# Binding the FliS Helices: Residue Choices in a Small Helical Binder

## The two sequences and the site

Target, flagellar protein FliS from Sporosarcina: MYIKRAIEVYQTTASTTTPTIDSIIQLLNEMSSLLSETQATTERVANPDVTEPLKKLQYVLFELMGVVDQRSEEGKRLVLQYVVINQSLLTVQLHKYYELLPEIREQLDQLAEAWSEARQNQRRERFTTNSL

Starting binder, a 93-residue minibinder: DERREIFKDFKEELILLYELLRDGSASAKRAIAFVIFLKLDRIISFVEQGFFSDDEIEELIELLERIRDAADDEEDKEDFEEVIEILRRILDR

Predicted structure:
């Protein structure tokens, strides 16, 4: 995963308030929990309405995409990973293929892990370049 | 029939994305527009291969006009208008 470079180019696409890596990780973990709850609903109800939780996840993903600098190769790869997740969410919404929900949740967990690695790399760079 | 299912899937996906774009925050709209453009790239390929009827292409144009109007960024609006013009030229062939 090349998400660490996306952090380095982050600032050129940021809104007036740039989310921290910690808040991105927390948000992705919250969305994974939301999908777990959504999956439980689909298992309990014969024709569940999952529109609002999936729409909320899509907006979170679009907000995160908006702060990524797509000019770098790492940023482009990160954005494409978000695009793949969005496509899976559309498939769930249109075709009621709820079997994708665990896979989407795993992809969110992988994203959170990639941001955590980027945070660690950023910290190491500060210690190695603190005179610059 | 498979062509009609392909068109229906694209149309319904675009409608869902349009609703997100229309109702989205200013910070999300650029990303939503980007995702719509990725789908349009593929849709245009199907149109150029003759997979969709003239009526279906007219439906796409109407939906794209709504998408264009929902976008905030002027460059995104111009890009959507360019796609609309491509589709209109194909109808006129």
């Amino acid at each position: 995963m090349y998400i660490k470079r996306a952090i380095e180019v982050y600032q050129t696409t940021a809104s007036t308030t740039t989310p921290t890596i910690d808040s991105i990780i927390q948000l992705l973990n919250e969305m994974s929990s939301l999908l777990s709850e959504t999956q439980a609903t689909t298992e309990r109800v014969a024709n569940p309405d999952v529109t609002e939780p999936l729409k909320k996840l899509q907006y979170v993903l679009f907000e995160l995409m908006g702060v990524v600098d797509q000019r770098s190769e790492e940023g482009k790869r990160l954005v494409l990973q978000y695009v793949v997740i969005n496509q899976s969410l559309l498939t769930v919404q249109l075709h009621k293929y709820y079997e994708l929900l665990p896979e989407i949740r795993e992809q969110l967990d992988q994203l959170a892990e990639a941001w955590s690695e980027a945070r660690q790399n950023q910290r190491r760079e500060r210690f190695t370049t603190n005179s610059l | 029939d498979e062509r009609r299912e392909i068109f229906k899937d694209f149309k319904e996906e675009l409608i869902l994305l349009y609703e997100l774009l229309r109702d989205g925050s200013a910070s999300a709209k650029r990303a939503i527009a980007f995702v719509i453009f990725l789908k349009l790239d593929r849709i245009i390929s199907f149109v150029e291969q003759g997979f969709f009827s003239d009526d279906e292409i007219e439906e796409l144009i109407e939906l794209l006009e709504r998408i264009r109007d929902a976008a905030d960024d002027e460059e995104d609006k111009e890009d959507f208008e360019e796609v609309i013009e491509i589709l209109r030229r194909i109808l006129d062939r």

Every structure and outcome here is computed, not measured: a model builds each interface, and scoring it gives the predicted effect on binding.

FliS is known as the export chaperone of flagellin. Which of its surfaces does the starting binder use? Binder helix 1 sets L16 on target L90, Q93 and L94, while L20 sits on target K55, Q58 and Y59. E13 hydrogen-bonds to target Q87. In the loop and at the start of helix 2, S25 and S27 hydrogen-bond to target E63. Further along helix 2, A31, I32 and V35 cover target F62, with A31 and V35 also reaching M65. F34 rests on target Q70 and V79, L38 on V83, and K39 hydrogen-bonds to Q87. The site is therefore greasy in the middle, with polar groups around it.

This starting binder is the first template. A variant replaces it only if it scores above it.

## Helix 1, the loop and helix 2

What happens with larger side chains near target Y59 and F62? The variant carries G to L at position 24, in the loop, and A to W at position 28, in helix 2. G24 makes slight contact with target Y59, and A28 with F62 and E63.

Prediction: the variant is far inferior by the score, and the template stays. The model no longer settles on a placement, so no new contacts can be read. Bulk where only small residues sat may be hard to fit.

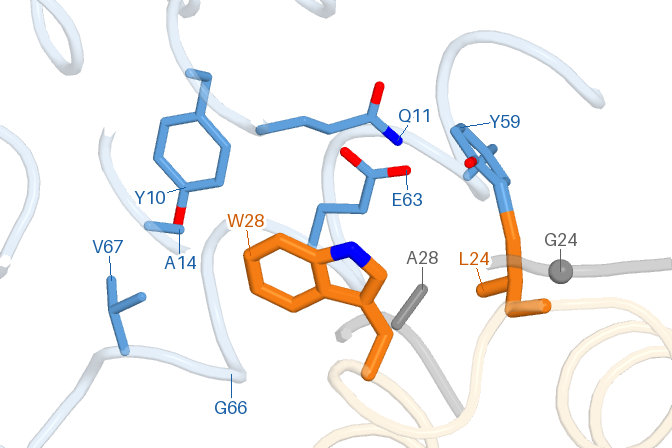
The mutations A to W at position 28 and G to L at position 24, old side chains gray and new ones orange, near target residues Y59, E63 and G66 in blue. Dashes in these pictures mark polar contacts in a single prediction; the description keeps to bonds found in a majority of the models.

Can helix 1 do without a side chain at position 17, while helix 2 turns polar at 28? The mutations are L to G at position 17 and A to N at position 28. L17 lightly touches target F62, N86 and L90; A28 grazes F62 and E63.

Prediction: affinity is expected to fall sharply. The pose is again uncertain. Removing a greasy side chain beside F62 and L90 is a plausible cost, though the two mutations cannot be separated.

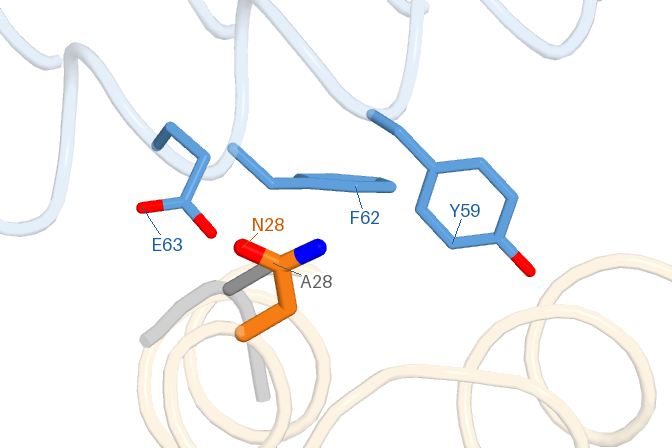
The mutation A to N at position 28, near target residues Y59, F62 and E63.

What if position 17 becomes small and polar, and the ring at 34 becomes a branched chain? This variant has L to S at position 17 and F to I at position 34. L17 has its light contacts with F62, N86 and L90, and F34 packs against target Q70 and V79.

Prediction: it scores far below the template. No reliable interface emerges to compare. Both mutations shrink a greasy side chain, which probably leaves less to bury.

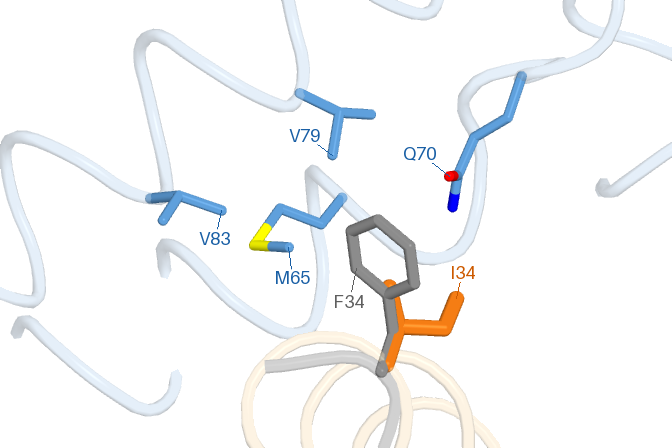
The mutation F to I at position 34, laid onto the earlier design's pose, near target residues M65, Q70, V79 and V83.

## Helix 4

Do two acidic residues that touch nothing matter? The mutations are E to G at position 78 and D to V at position 79, and neither old residue has a steady target contact.

Prediction: predicted binding is improved, and both mutations enter the template. Binder V79 now packs on target A6, and L20 adds F62 to its contacts; G78 still touches nothing. A greasy residue in place of a charged one likely suits A6, but the share owed to each mutation is unknown.

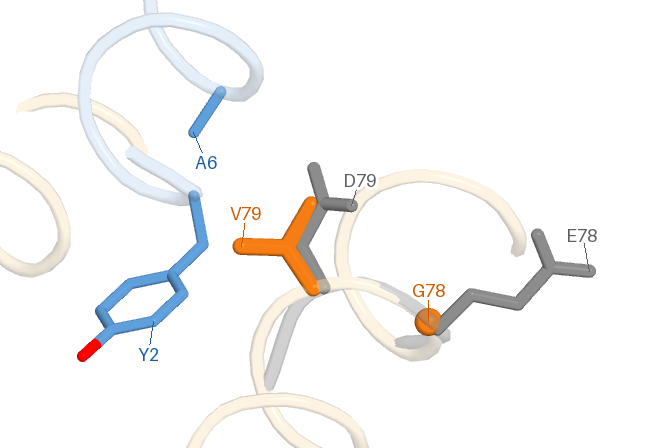
The mutations D to V at position 79 and E to G at position 78, with the old binder laid onto the new pose, near target residues Y2 and A6.

## Helix 1 against L90, helix 2 against Y10 and M65

Could position 13 lose its charge while position 17 gains a ring? The mutations are E to Q at position 13 and L to F at position 17. In the new template E13 hydrogen-bonds to target Q87 and packs on L94, and L17 packs on L90.

Prediction: binding is expected to be much reduced. F17 covers both F62 and L90, and D9 gains a hydrogen bond to H95, yet Q13 only brushes Q87, L90 and L94. The weakened hold at 13 may outweigh those gains.

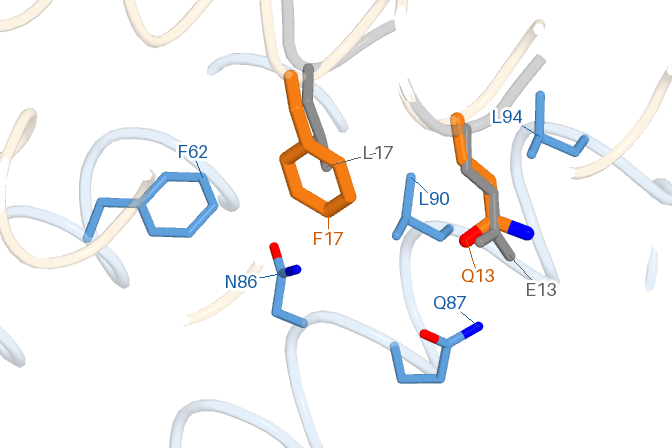
The mutations E to Q at position 13 and L to F at position 17, near target residues F62, N86, Q87, L90 and L94.

Would aromatic residues on both helices grip better? This variant has L to Y at position 17 and R to W at position 30. L17 packs on L90; R30 packs on target Y10 and hydrogen-bonds to T13.

Prediction: the variant is far inferior by the score. There are real gains: Y17 packs on F62 and hydrogen-bonds to N86, while W30 packs on Y10, G66 and Q70 and hydrogen-bonds to the backbone of G66. But E13 loses both Q87 and L94. The larger side chain at 17 may disturb its neighbor.

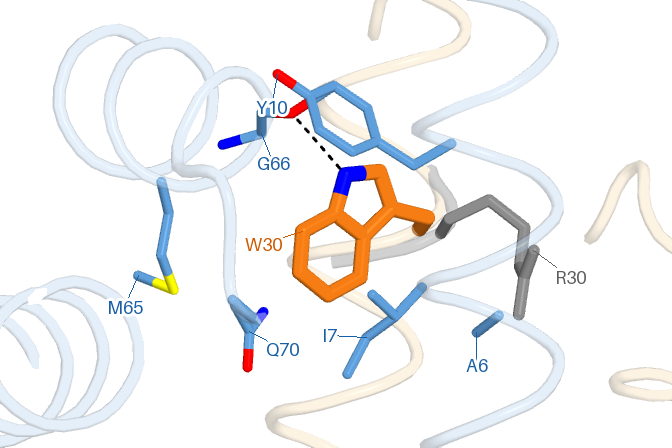
The mutation R to W at position 30, with the old binder laid onto the new pose, near target residues Y10, M65, G66 and Q70.

Is a ring needed at 34, and a charge at 39? The mutations are F to I at position 34 and K to M at position 39. F34 now packs on target I7, Y10, M65, V79 and V83, and K39 hydrogen-bonds to Q87.

Prediction: affinity is expected to drop by a wide margin. The model gives no dependable pose. Isoleucine lacks the ring that can stack with Y10, and methionine cannot replace the lysine's hydrogen bond.

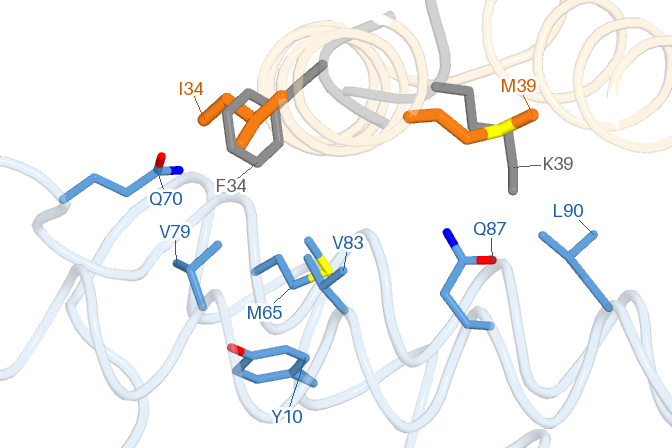
The mutations F to I at position 34 and K to M at position 39, near target residues Y10, M65, V79, V83 and Q87.

Do close relatives serve as well? Three mutations come together: E to D at position 13, S to N at position 27 and F to L at position 34. E13 holds Q87 and L94, S27 hydrogen-bonds to E63, and F34 has its five greasy partners.

Prediction: predicted binding is heavily reduced. With no trustworthy placement, the contacts cannot say which mutation matters most. Aspartate is shorter than glutamate, so it may not reach as far.

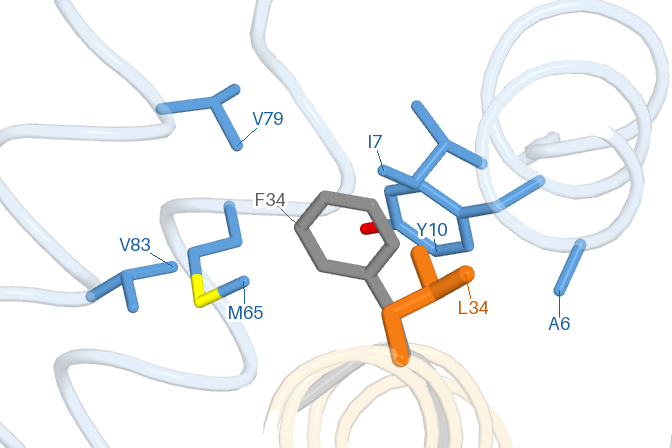
The mutation F to L at position 34, laid onto the earlier design's pose, near target residues I7, Y10, M65, V79 and V83.

What do polar swaps do at three separate points? The variant has L to S at position 16, S to D at position 25 and K to R at position 39. L16 packs on L90 and Q93, S25 hydrogen-bonds to E63, and K39 to Q87.

Prediction: it falls far below the template. S16 and R39 keep only faint contacts, while I32 gains packing on Y59. D25 puts a negative charge close to the negative E63, a likely source of repulsion.

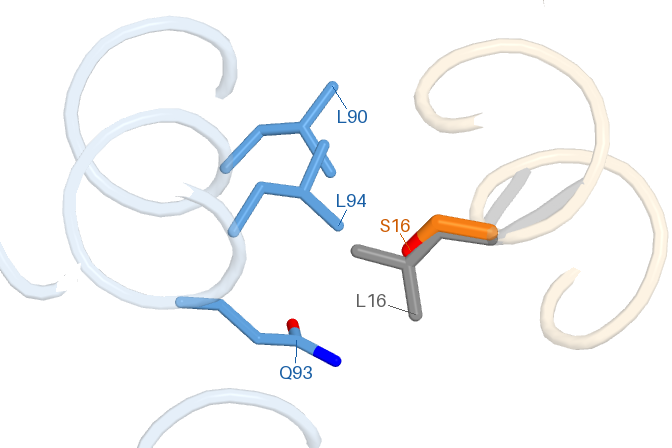
The mutation L to S at position 16, near target residues L90, Q93 and L94.

Can the greasy center take more volume? The mutations are L to F at position 20 and A to L at position 31. L20 packs on target K55, Q58, Y59 and F62, and its backbone hydrogen-bonds to Y59; A31 packs on F62 and M65.

Prediction: the score puts this variant well behind. Its interface cannot be placed with confidence. The added size may not fit around F62, which both old residues touch.

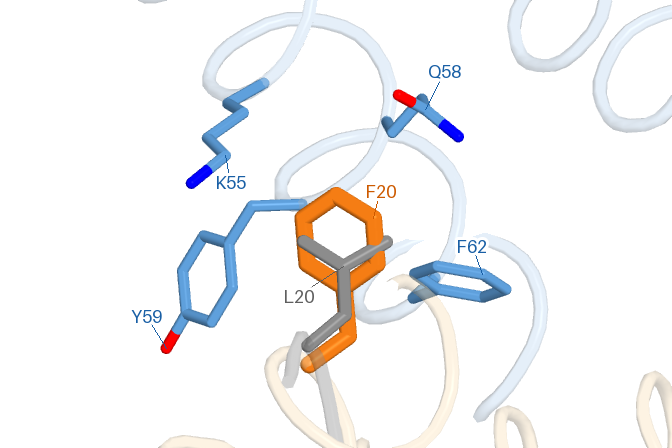
The mutation L to F at position 20, near target residues K55, Q58, Y59 and F62.

How much can hang on a mere change of shape at 17? The mutations are L to I at position 17 and S to A at position 27. L17 packs on L90, and S27 hydrogen-bonds to E63.

Prediction: a large loss of affinity is expected. I17 still packs on L90, but A27 only skims E63. Alanine's side chain cannot hydrogen-bond, which may explain part of the loss.

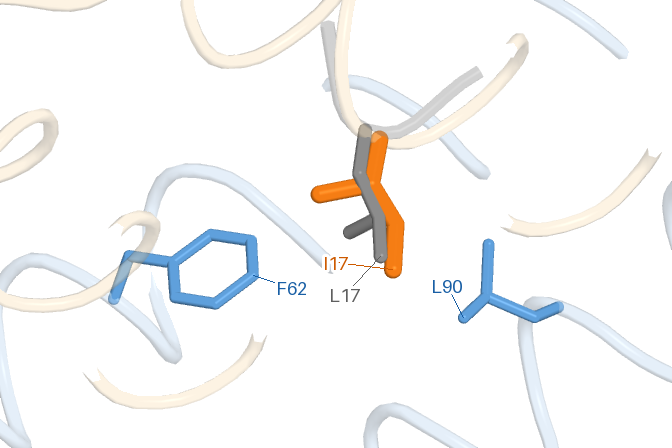
The mutation L to I at position 17, near target residues F62 and L90.

Does the largest ring do better at 17? The variant pairs L to W at position 17 with D to I at position 41. L17 packs on L90 and D41 on target I3.

Prediction: predicted binding is strongly reduced. W17 spreads over F62, N86, Q87 and L90, but I41 has no steady contact, E13 loses Q87 and L94, and K39 loses Q87. The tryptophan's bulk may displace these polar neighbors.

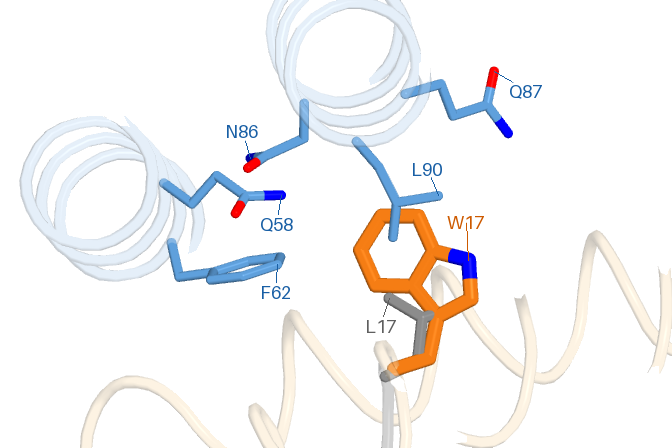
The mutation L to W at position 17, with the old binder laid onto the new pose, near target residues F62, N86, Q87 and L90.

And rings at three positions at once? The mutations are E to F at position 13, I to W at position 32 and D to F at position 41. E13 holds Q87 and L94, I32 packs on F62, and D41 on I3.

Prediction: the variant is inferior by a large margin. Its pose is unresolved. Phenylalanine at 13 cannot make glutamate's hydrogen bond to Q87, one probable cost among three mutations.

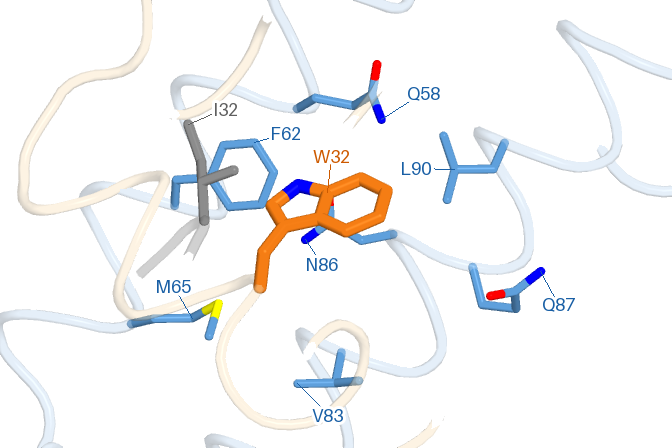
The mutation I to W at position 32, laid onto the earlier design's pose, near target residues F62, M65, V83 and L90.

What about amide and valine replacements? Here E to N at position 13 joins F to V at position 34. E13 holds Q87 and L94; F34 packs on I7, Y10, M65, V79 and V83.

Prediction: it scores far below the template. Nothing firm can be said of the new contacts. Valine is much smaller than phenylalanine and probably fills less of the space between those partners.

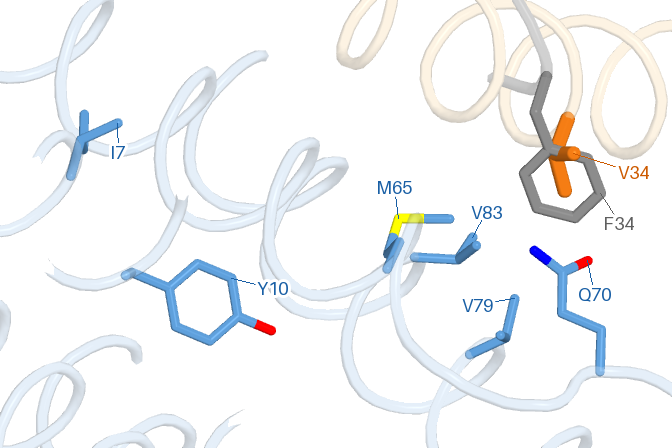
The mutation F to V at position 34, near target residues I7, Y10, M65, V79 and V83.

## Helices 3 and 4

Can acidic residues here be trimmed or swapped? The mutations are E to Q at position 56, E to L at position 75 and E to D at position 82. E56 touches nothing steadily, E75 packs on target V9, and E82 forms a salt bridge with R5.

Prediction: the variant is superior by the score, and all three mutations join the template. Curiously, Q56 still touches nothing, L75 only grazes V9, and D82 trades its salt bridge for a slight touch on Y2. The contacts do not explain the gain.

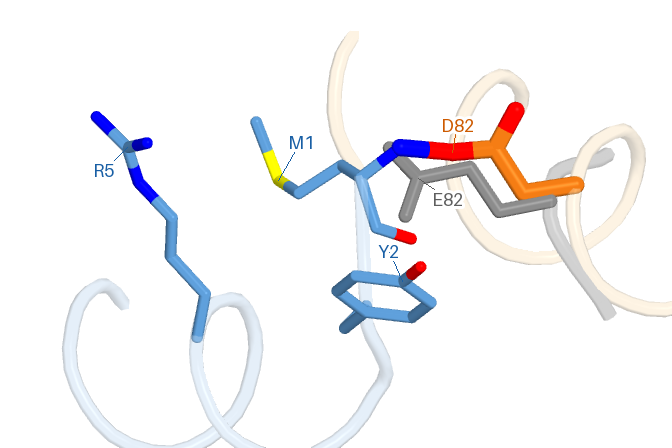
The mutation E to D at position 82, near target residues M1, Y2 and R5.

## Helix 2 around E63, F62 and K4

Would a positive charge facing E63 help? The mutations are S to R at position 27 and D to L at position 41. S27 hydrogen-bonds to E63, and D41 now forms a salt bridge with target K4.

Prediction: affinity is expected to fall greatly. R27 does form a salt bridge with E63 and packs on V67, L41 packs on I3, and A33, V35 and F37 gain contacts with Y10 or F62. Against this, F34 loses I7 and the K4 salt bridge is gone. Leucine cannot pair with that lysine's charge, a possible part of the cost.

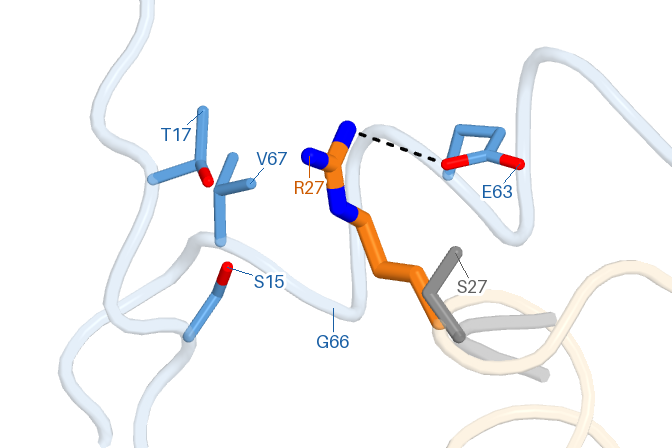
The mutation S to R at position 27, near target residues E63, G66 and V67.

Does one carbon fewer matter on F62? The variant combines I to V at position 32 with L to M at position 75. I32 packs on F62; L75 barely meets V9.

Prediction: predicted binding is much reduced. V32 stays on F62, M75 packs on V9, and E19 gains a salt bridge with K55. Yet L17 shifts from L90 to F62, L20 loses its backbone hydrogen bond to Y59, and F34 loses M65. Valine's smaller size may loosen the packing, though M75 could share the blame.

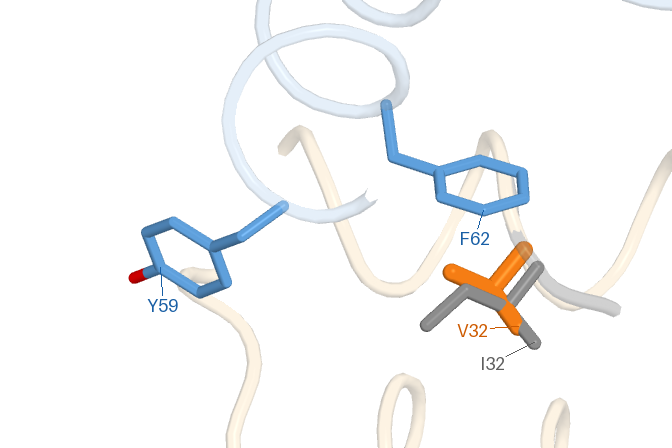
The mutation I to V at position 32, near target residues Y59 and F62.

## What this target wants from a binder

The overall best is the template carrying E to Q at 56, E to L at 75, E to G at 78, D to V at 79 and E to D at 82. It scores far above the starting binder.

Final binder: DERREIFKDFKEELILLYELLRDGSASAKRAIAFVIFLKLDRIISFVEQGFFSDDQIEELIELLERIRDAADDELDKGVFEDVIEILRRILDR

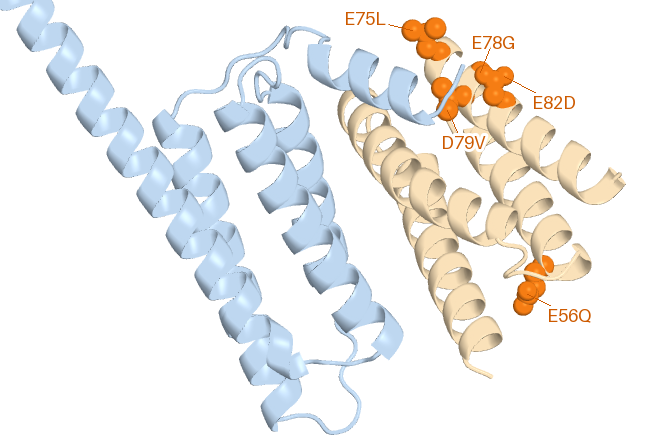
The whole final complex, target pale blue and binder pale orange, with the side chains that differ from the start as orange spheres.

The predictions favor a greasy core on two binder helices. On helix 1, L16 and L17 meet target L90, and L20 covers K55, Q58, Y59 and F62. On helix 2, A31, I32 and V35 serve F62 and M65, while F34 reaches I7, Y10, Q11 and M65. Leucine is favored at 17: glycine, serine, isoleucine and three aromatic residues all appear in losing variants. So do isoleucine, leucine and valine at 34, where phenylalanine is kept.

Around that core, the predictions favor polar partners matched to the target: glutamate at 13 and lysine at 39 for Q87, serines at 25 and 27 for E63, and aspartate at 41 for K4. An acid near E63 looks unwise, and even a salt bridge to E63 does not rescue the variant that has it.

Helix 4 is where change pays in these predictions. Valine at 79 meets A6, and fewer acidic side chains accompany both gains, though the contacts account for only part of this.

One caution covers everything: no mutation is tried alone. Each position's verdict is shared with its partners, so these are preferences to test, not rules.